A minibinder against the antibiotic biosynthesis monooxygenase of Apibacter adventoris

The binder covered an exposed strand near the C-terminus of this monooxygenase, together with a largely hydrophobic patch on the neighbouring helices. Every structure and binding effect described here was computed, not measured.

Target sequence: MTELKIIATLIIKNGYNREFEEILHFIADESRKESGNISYEIHQDIKNPLKFLILETWKSQEAINEHNLTLHFKKFTDSIKNKIDMLQIDIIKKIY

Starting binder, 63 residues: EEVVEVEEVSVEGDRVRVKARSEDGTRIIIRVDYEDMSKEEAIEFALELIALFSGFKVKVKKR

Backbone model:
Amino acid sequence: MTELKIIATLIIKNGYNREFEEILHFIADESRKESGNISYEIHQDIKNPLKFLILETWKSQEAINEHNLTLHFKKFTDSIKNKIDMLQIDIIKKIY
Amino acid sequence: EEVVEVEEVSVEGDRVRVKARSEDGTRIIIRVDYEDMSKEEAIEFALELIALFSGFKVKVKKR
């Protein structure tokens, strides 16, 4: 069983920072409660206040699949619609 | 019926990349290292993520 990392990069539309931080705090808090979650951390780019990175570590692909089925994940995806310009998700494994 | 259009499905080495654009112009890019799953499973997972984030059914445009 291989731990997996997710790097989610979001570029939000101008004017949504306050609301988006609340959305991000919510998904982080709920995700950390999942038994399959090892860590879930919210970062903001030092130079671009519209760019956020979520750094996640999960116990397995199955843990990620279960996360995607949760109500808080659906609420998160609904909440960010029309508020972002770009979403990039990298699913990777730690090799060292 | 509302759909999101997949703009690219590419495989390079052991990584799948799927790009899509929602109707509001949002770019969605999913990249999966598929060492522990098949290429087809990685593509399906990426398409499922795109559907979840867009809220629409995903349609792959044939070329």

At the start, the binder's third strand paired with that exposed strand, with Arg27, Ile29, Arg31 and Asp33 making backbone hydrogen bonds along target Asp85, Leu87, Ile89 and Ile91. The binder's helix laid Phe45, Leu52 and Phe53 on the adjoining patch.

The first mutant combined F45W and F53Y, which were predicted to strengthen the interaction. Trp45 kept the phenylalanine's contacts with target Ile64 and Ile91, reached Leu4 and Gln61, and hydrogen-bonded to Asn65, while binder Met37 came away from Gln61. Tyr53 stayed against target Phe73, Thr77, Leu87 and Ile89 but gave up Phe76 and Ile80. The broader indole seemed the likelier source of the gain, though neither substitution was tested alone. This mutant became the running best.

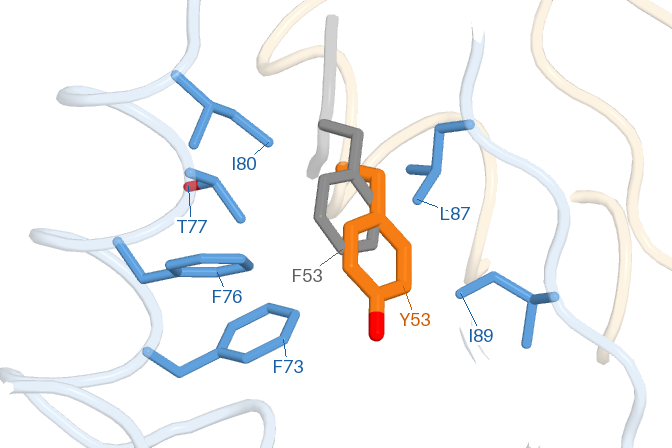
F53Y beside target Phe73, Thr77, Leu87 and Ile89, with the old side chain gray, the new one orange and the target's residues blue. Dashes in these pictures mark polar contacts in a single prediction; a bond that most other predictions lack is treated as absent in the text.

Applied to that design, I29T and Y53Q were predicted to be detrimental to binding. Thr29 preserved the strand pairing but lost target Met86, and Gln53 retained only Phe73 of the tyrosine's partners. Binder Leu52 also lost Phe73. Smaller, more polar side chains probably covered this hydrophobic surface less well, and neither was kept.

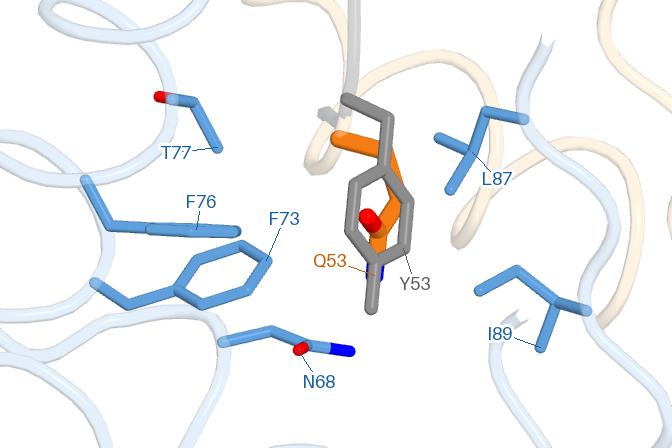
Y53Q with target Phe73, Thr77, Leu87 and Ile89.

After T26W and I28W, the binder was expected to bind far more loosely, and both were dropped. On the pairing strand, Thr26 had hydrogen-bonded to the backbone of target Ile84, and Ile28 had grazed Leu87. The mutant could not be placed reliably on the target, so crowding by the indoles remained a guess.

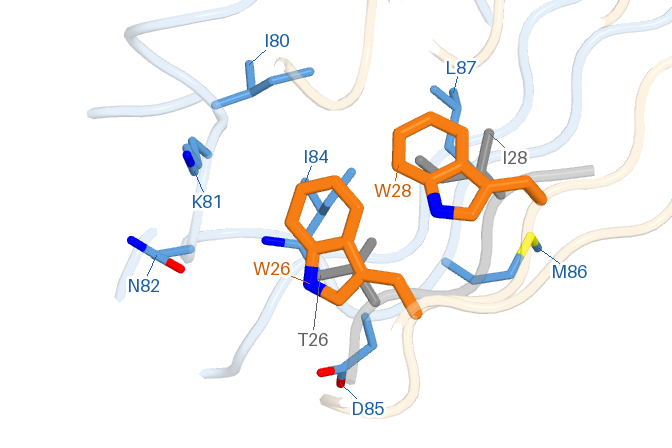
T26W and I28W with target Ile84, Asp85, Met86 and Leu87.

The binder carrying D24L and L49I roughly matched the running best in predicted binding. Loop residue Leu24 rested on target Asn82, which the aspartate had only brushed, while helix position 49 stayed at the fringe of target Asn68 and Ile91. Neither substitution was adopted.

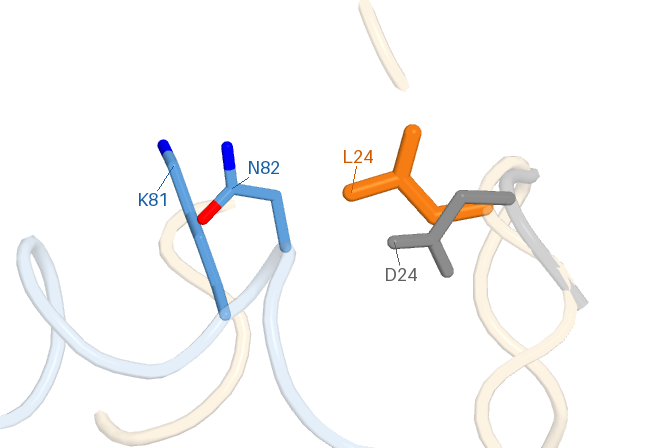
D24L with target Lys81 and Asn82.

E35K with L49G weakened the modelled interaction and was set aside. Lys35 replaced a loop salt bridge to target Lys93 with a like charge, and Gly49 lost the leucine's light contacts with target Asn68 and Ile91. Either the charge reversal or glycine's tendency to loosen a helix could have been responsible.

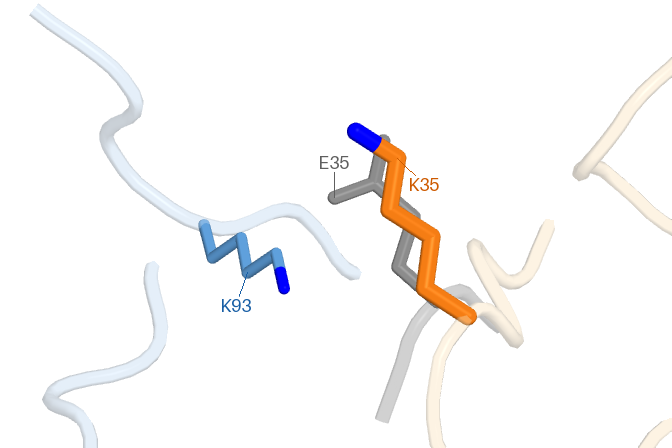
E35K with target Lys93.

Applied together, R31K and D33M were predicted to be neutral for binding and were not retained. Both strand positions kept their backbone hydrogen bonds. Lys31 still lay against target Asp90 but without the salt bridge, while Met33 added packing on target Ile92. The changes may have offset each other, or each may have mattered little.

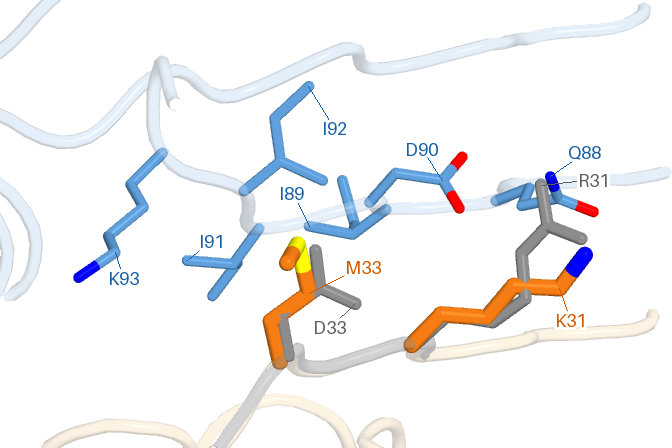
R31K and D33M with target Ile89, Asp90, Ile91 and Ile92.

With the loop substitutions D24Y and D36R, predicted binding was looser, so the running best stood. Tyr24 spread over target Lys81 and Asn82, and binder Thr26 gained target Asp85 and Met86. Arg36, however, lost the aspartate's faint contacts with target Thr2 and Lys93. Positive charge near that lysine may have outweighed the added packing.

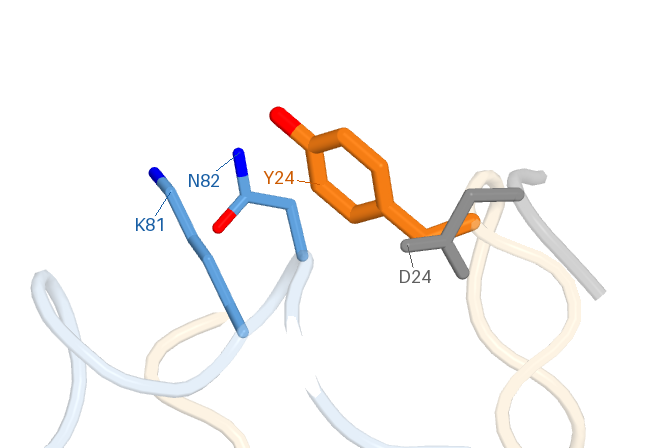
D24Y with target Lys81 and Asn82.

The mutant bearing G25L and R31N underperformed the running best in computed binding and was discarded. Asn31 kept the strand pairing but traded the salt bridge to target Asp90 for a hydrogen bond. Leu25, like the glycine, only skimmed target Asp85. The cost may have come from the lost charge, or from removing a flexible glycine at the start of the strand.

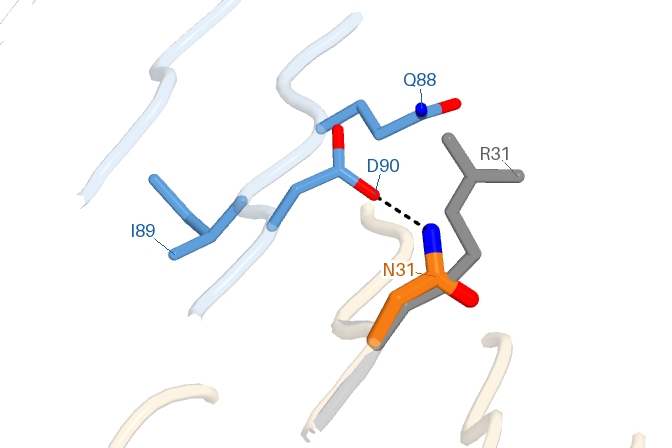
R31N with target Gln88, Ile89 and Asp90.

The predicted effect of V32F and M37R was a weaker interaction, and neither went forward. Phe32 lay against target Ile91 as the valine had, and position 37 remained marginal to target Gln61. However, binder Asp33 lost its backbone pairing with Ile91, and Trp45 lost target Ile64, suggesting that the ring was too bulky here.

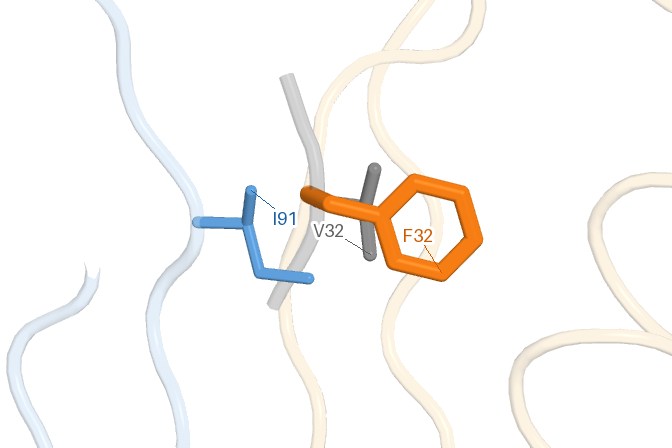
V32F with target Ile91.

G25A and D33A were computed to be detrimental to binding and were left behind. Ala25 still only grazed target Asp85, and Ala33 kept the backbone pairing with target Ile91. The contacts did not explain the loss, although replacing Gly25 had again coincided with a decline.

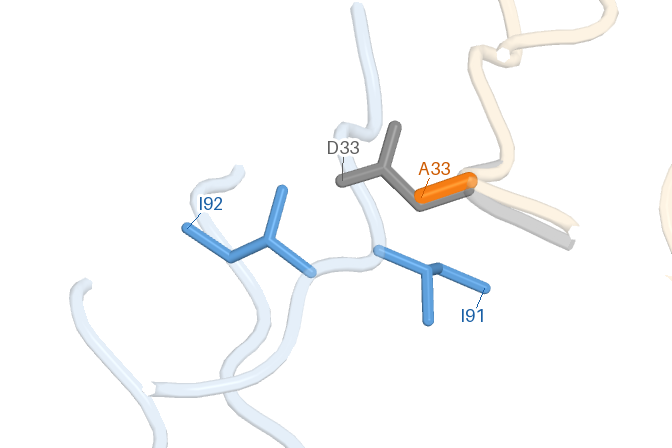
D33A with target Ile91 and Ile92.

After V32I and K57P, the binder was expected to bind more tightly, and both joined the running best. Ile32 kept the valine's contact with target Ile91, while loop position 57 had no lasting target contact before or after. Elsewhere, binder Asp24 gained a hydrogen bond to the backbone of target Asn82, and Thr26 met target Met86. A slightly fuller branched side chain or a stiffer loop could have helped.

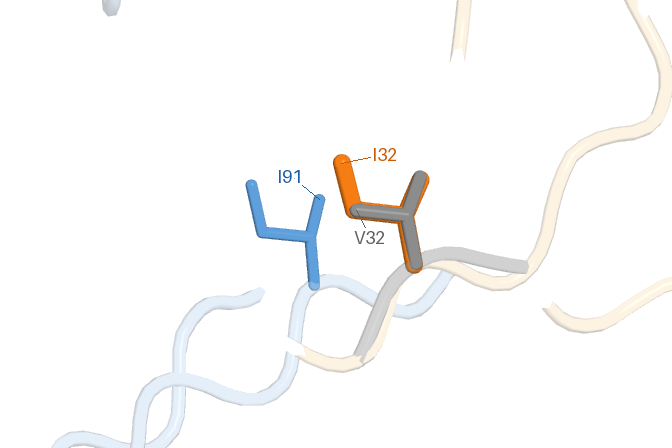
V32I with target Ile91.

Carrying I30T and D33Q, the binder fell short of the new running best in predicted binding, and the pair was dropped. Gln33 preserved the backbone pairing, but Thr30 scarcely reached target Ile89, where the isoleucine had packed. The newly gained Asn82 and Met86 contacts disappeared, as did that of binder Tyr53 with target Thr77. Poorer hydrophobic cover of Ile89 was a plausible cause.

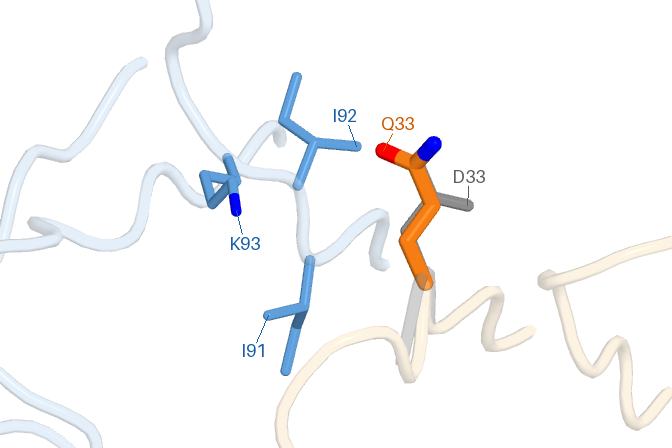
D33Q with target Ile91, Ile92 and Lys93.

I29V and L52F left the modelled strength of the interaction about the same and were not kept. The shorter Val29 lost target Met86 but held Gln88 and the strand pairing. Phe52 extended from target Asn68 to Leu69 and Phe73, while neighbouring Tyr53 lost target Thr77, so gains and losses may have cancelled.

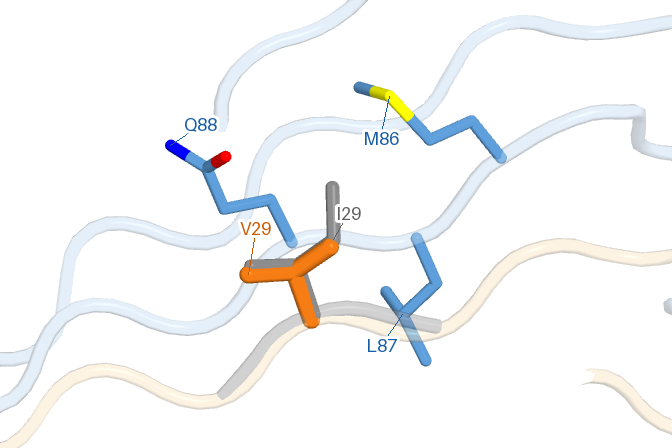
I29V with target Met86, Leu87 and Gln88.

Applied to the running best, V9I and S54T were predicted to benefit binding, and both were carried forward. Position 9, on the binder's first strand, made no stable target contact with either side chain. In the helix, Thr54 only brushed target Lys81, to which the backbone of Ser54 had hydrogen-bonded. The Asn82 hydrogen bond and Thr26's packing on target Met86 also lapsed, leaving the gain unexplained by contacts.

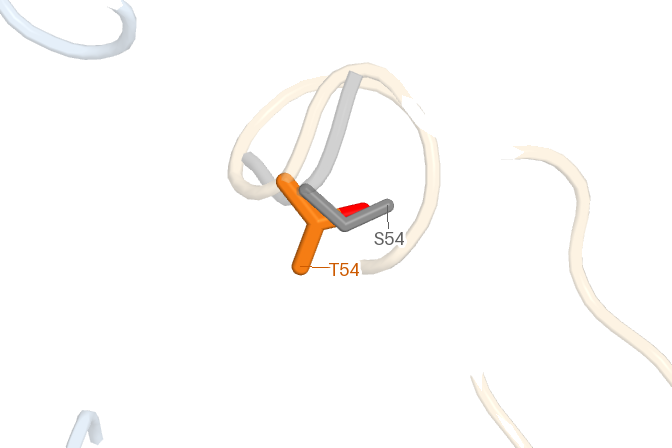
S54T, with no target residue close enough to be drawn.

After I28V and L52N, the binder was expected to bind much as before, and the running best stayed unchanged. Val28 remained at the edge of target Leu87. Asn52 kept target Asn68 and added Phe73, while binder Trp45 hydrogen-bonded to target Asn65. Position 52 apparently tolerated a polar side chain.

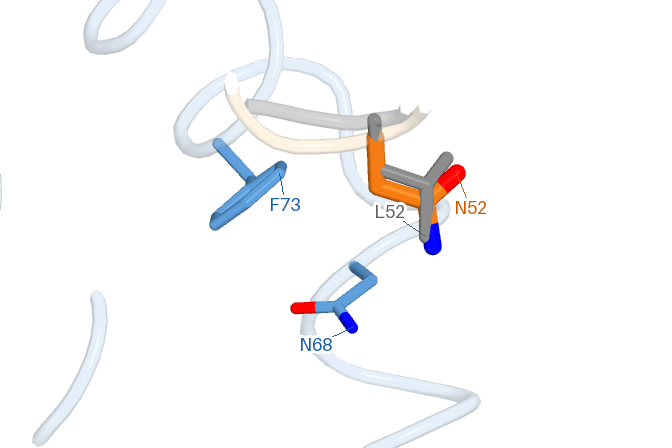
L52N with target Asn68 and Phe73.

The mutant with R31F and Y53W was about level with the running best in computed binding and was not adopted. Phe31 lost the salt bridge but lay across target Gln88 and Asp90 with its backbone pairing intact. Trp53 added target Ala8, Phe76 and Ile80 to the tyrosine's partners, while binder Asp36 lost its hydrogen bond to target Thr2. The patch seemed to have room for a larger ring.

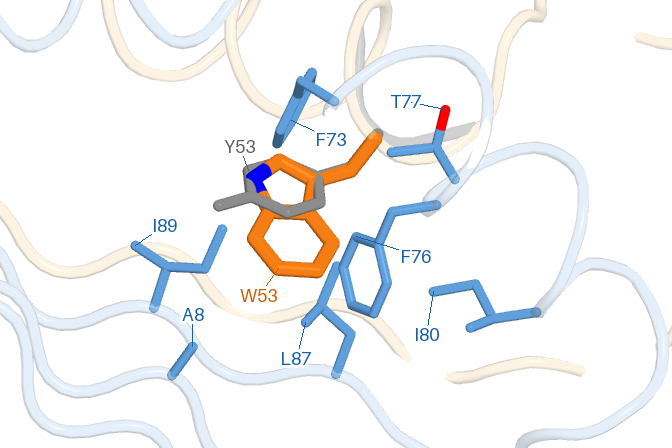
Y53W with target Ala8, Phe73, Phe76, Ile80, Leu87 and Ile89.

L52I with Y53R greatly weakened the predicted interaction and was rejected. Ile52 kept target Asn68 and added Phe73. Arg53 formed a salt bridge with target Glu56 and a hydrogen bond with Asn68, retaining Phe73 and Ile89 but losing Leu87, and binder Asp36 again lost target Thr2. Burying a charge among hydrophobic residues probably cost more than the new polar bonds returned, though the arginine was not tested alone.

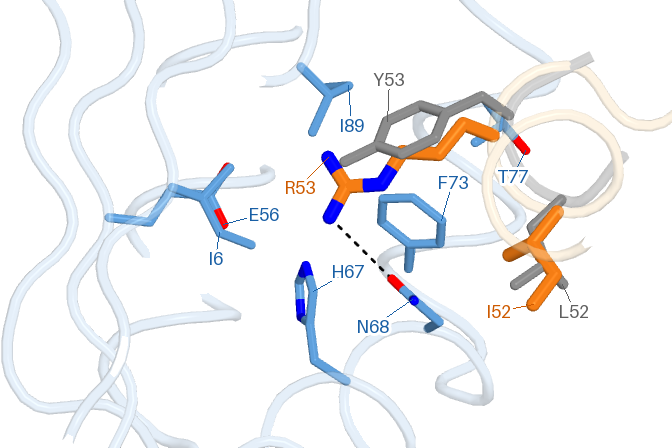
Y53R and L52I with target Glu56, Asn68, Phe73 and Ile89.

The best design overall carried V9I, V32I, F45W, F53Y, S54T and K57P. It was predicted to bind far better than the start, with a confidently modelled interface.

Final sequence: EEVVEVEEISVEGDRVRVKARSEDGTRIIIRIDYEDMSKEEAIEWALELIALYTGFPVKVKKR

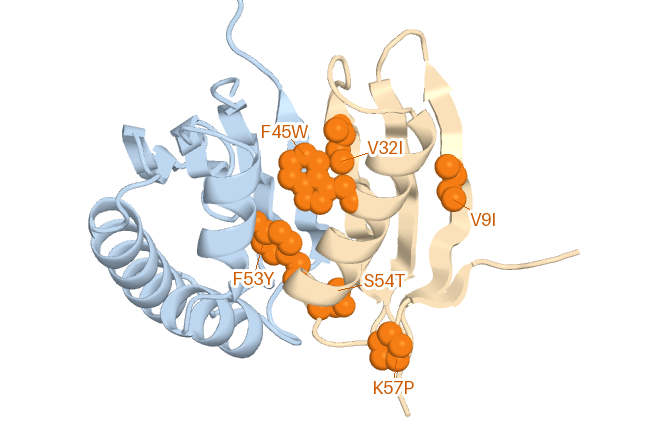
The whole final complex, with the target pale blue, the binder pale orange and the side chains that differ from the start as orange spheres.

The predictions favored a binder strand paired through positions 27, 29, 31 and 33 with target Asp85 to Ile91, with Thr26 on target Ile84 and medium-sized branched hydrophobic residues at 30 and 32 covering target Ile89 and Ile91. On the binder's helix, they favored tryptophan at 45 against target Gln61, Ile64 and Ile91, and an aromatic ring at 53 against Phe73, Leu87 and Ile89. The acidic loop residues Glu35 and Asp36 suited target Lys93 and Thr2. Binder positions 31 and 52 appeared more permissive, and the salt bridge to target Asp90 seemed replaceable.

Because substitutions came in pairs, these preferences and the cautions that go with them were inferences. The predictions disfavored designs with glutamine or arginine at binder position 53, threonine at 29 or 30, positive charge at 35 to 37, large rings at 26, 28 or 32, glycine at 49, or a replacement for Gly25.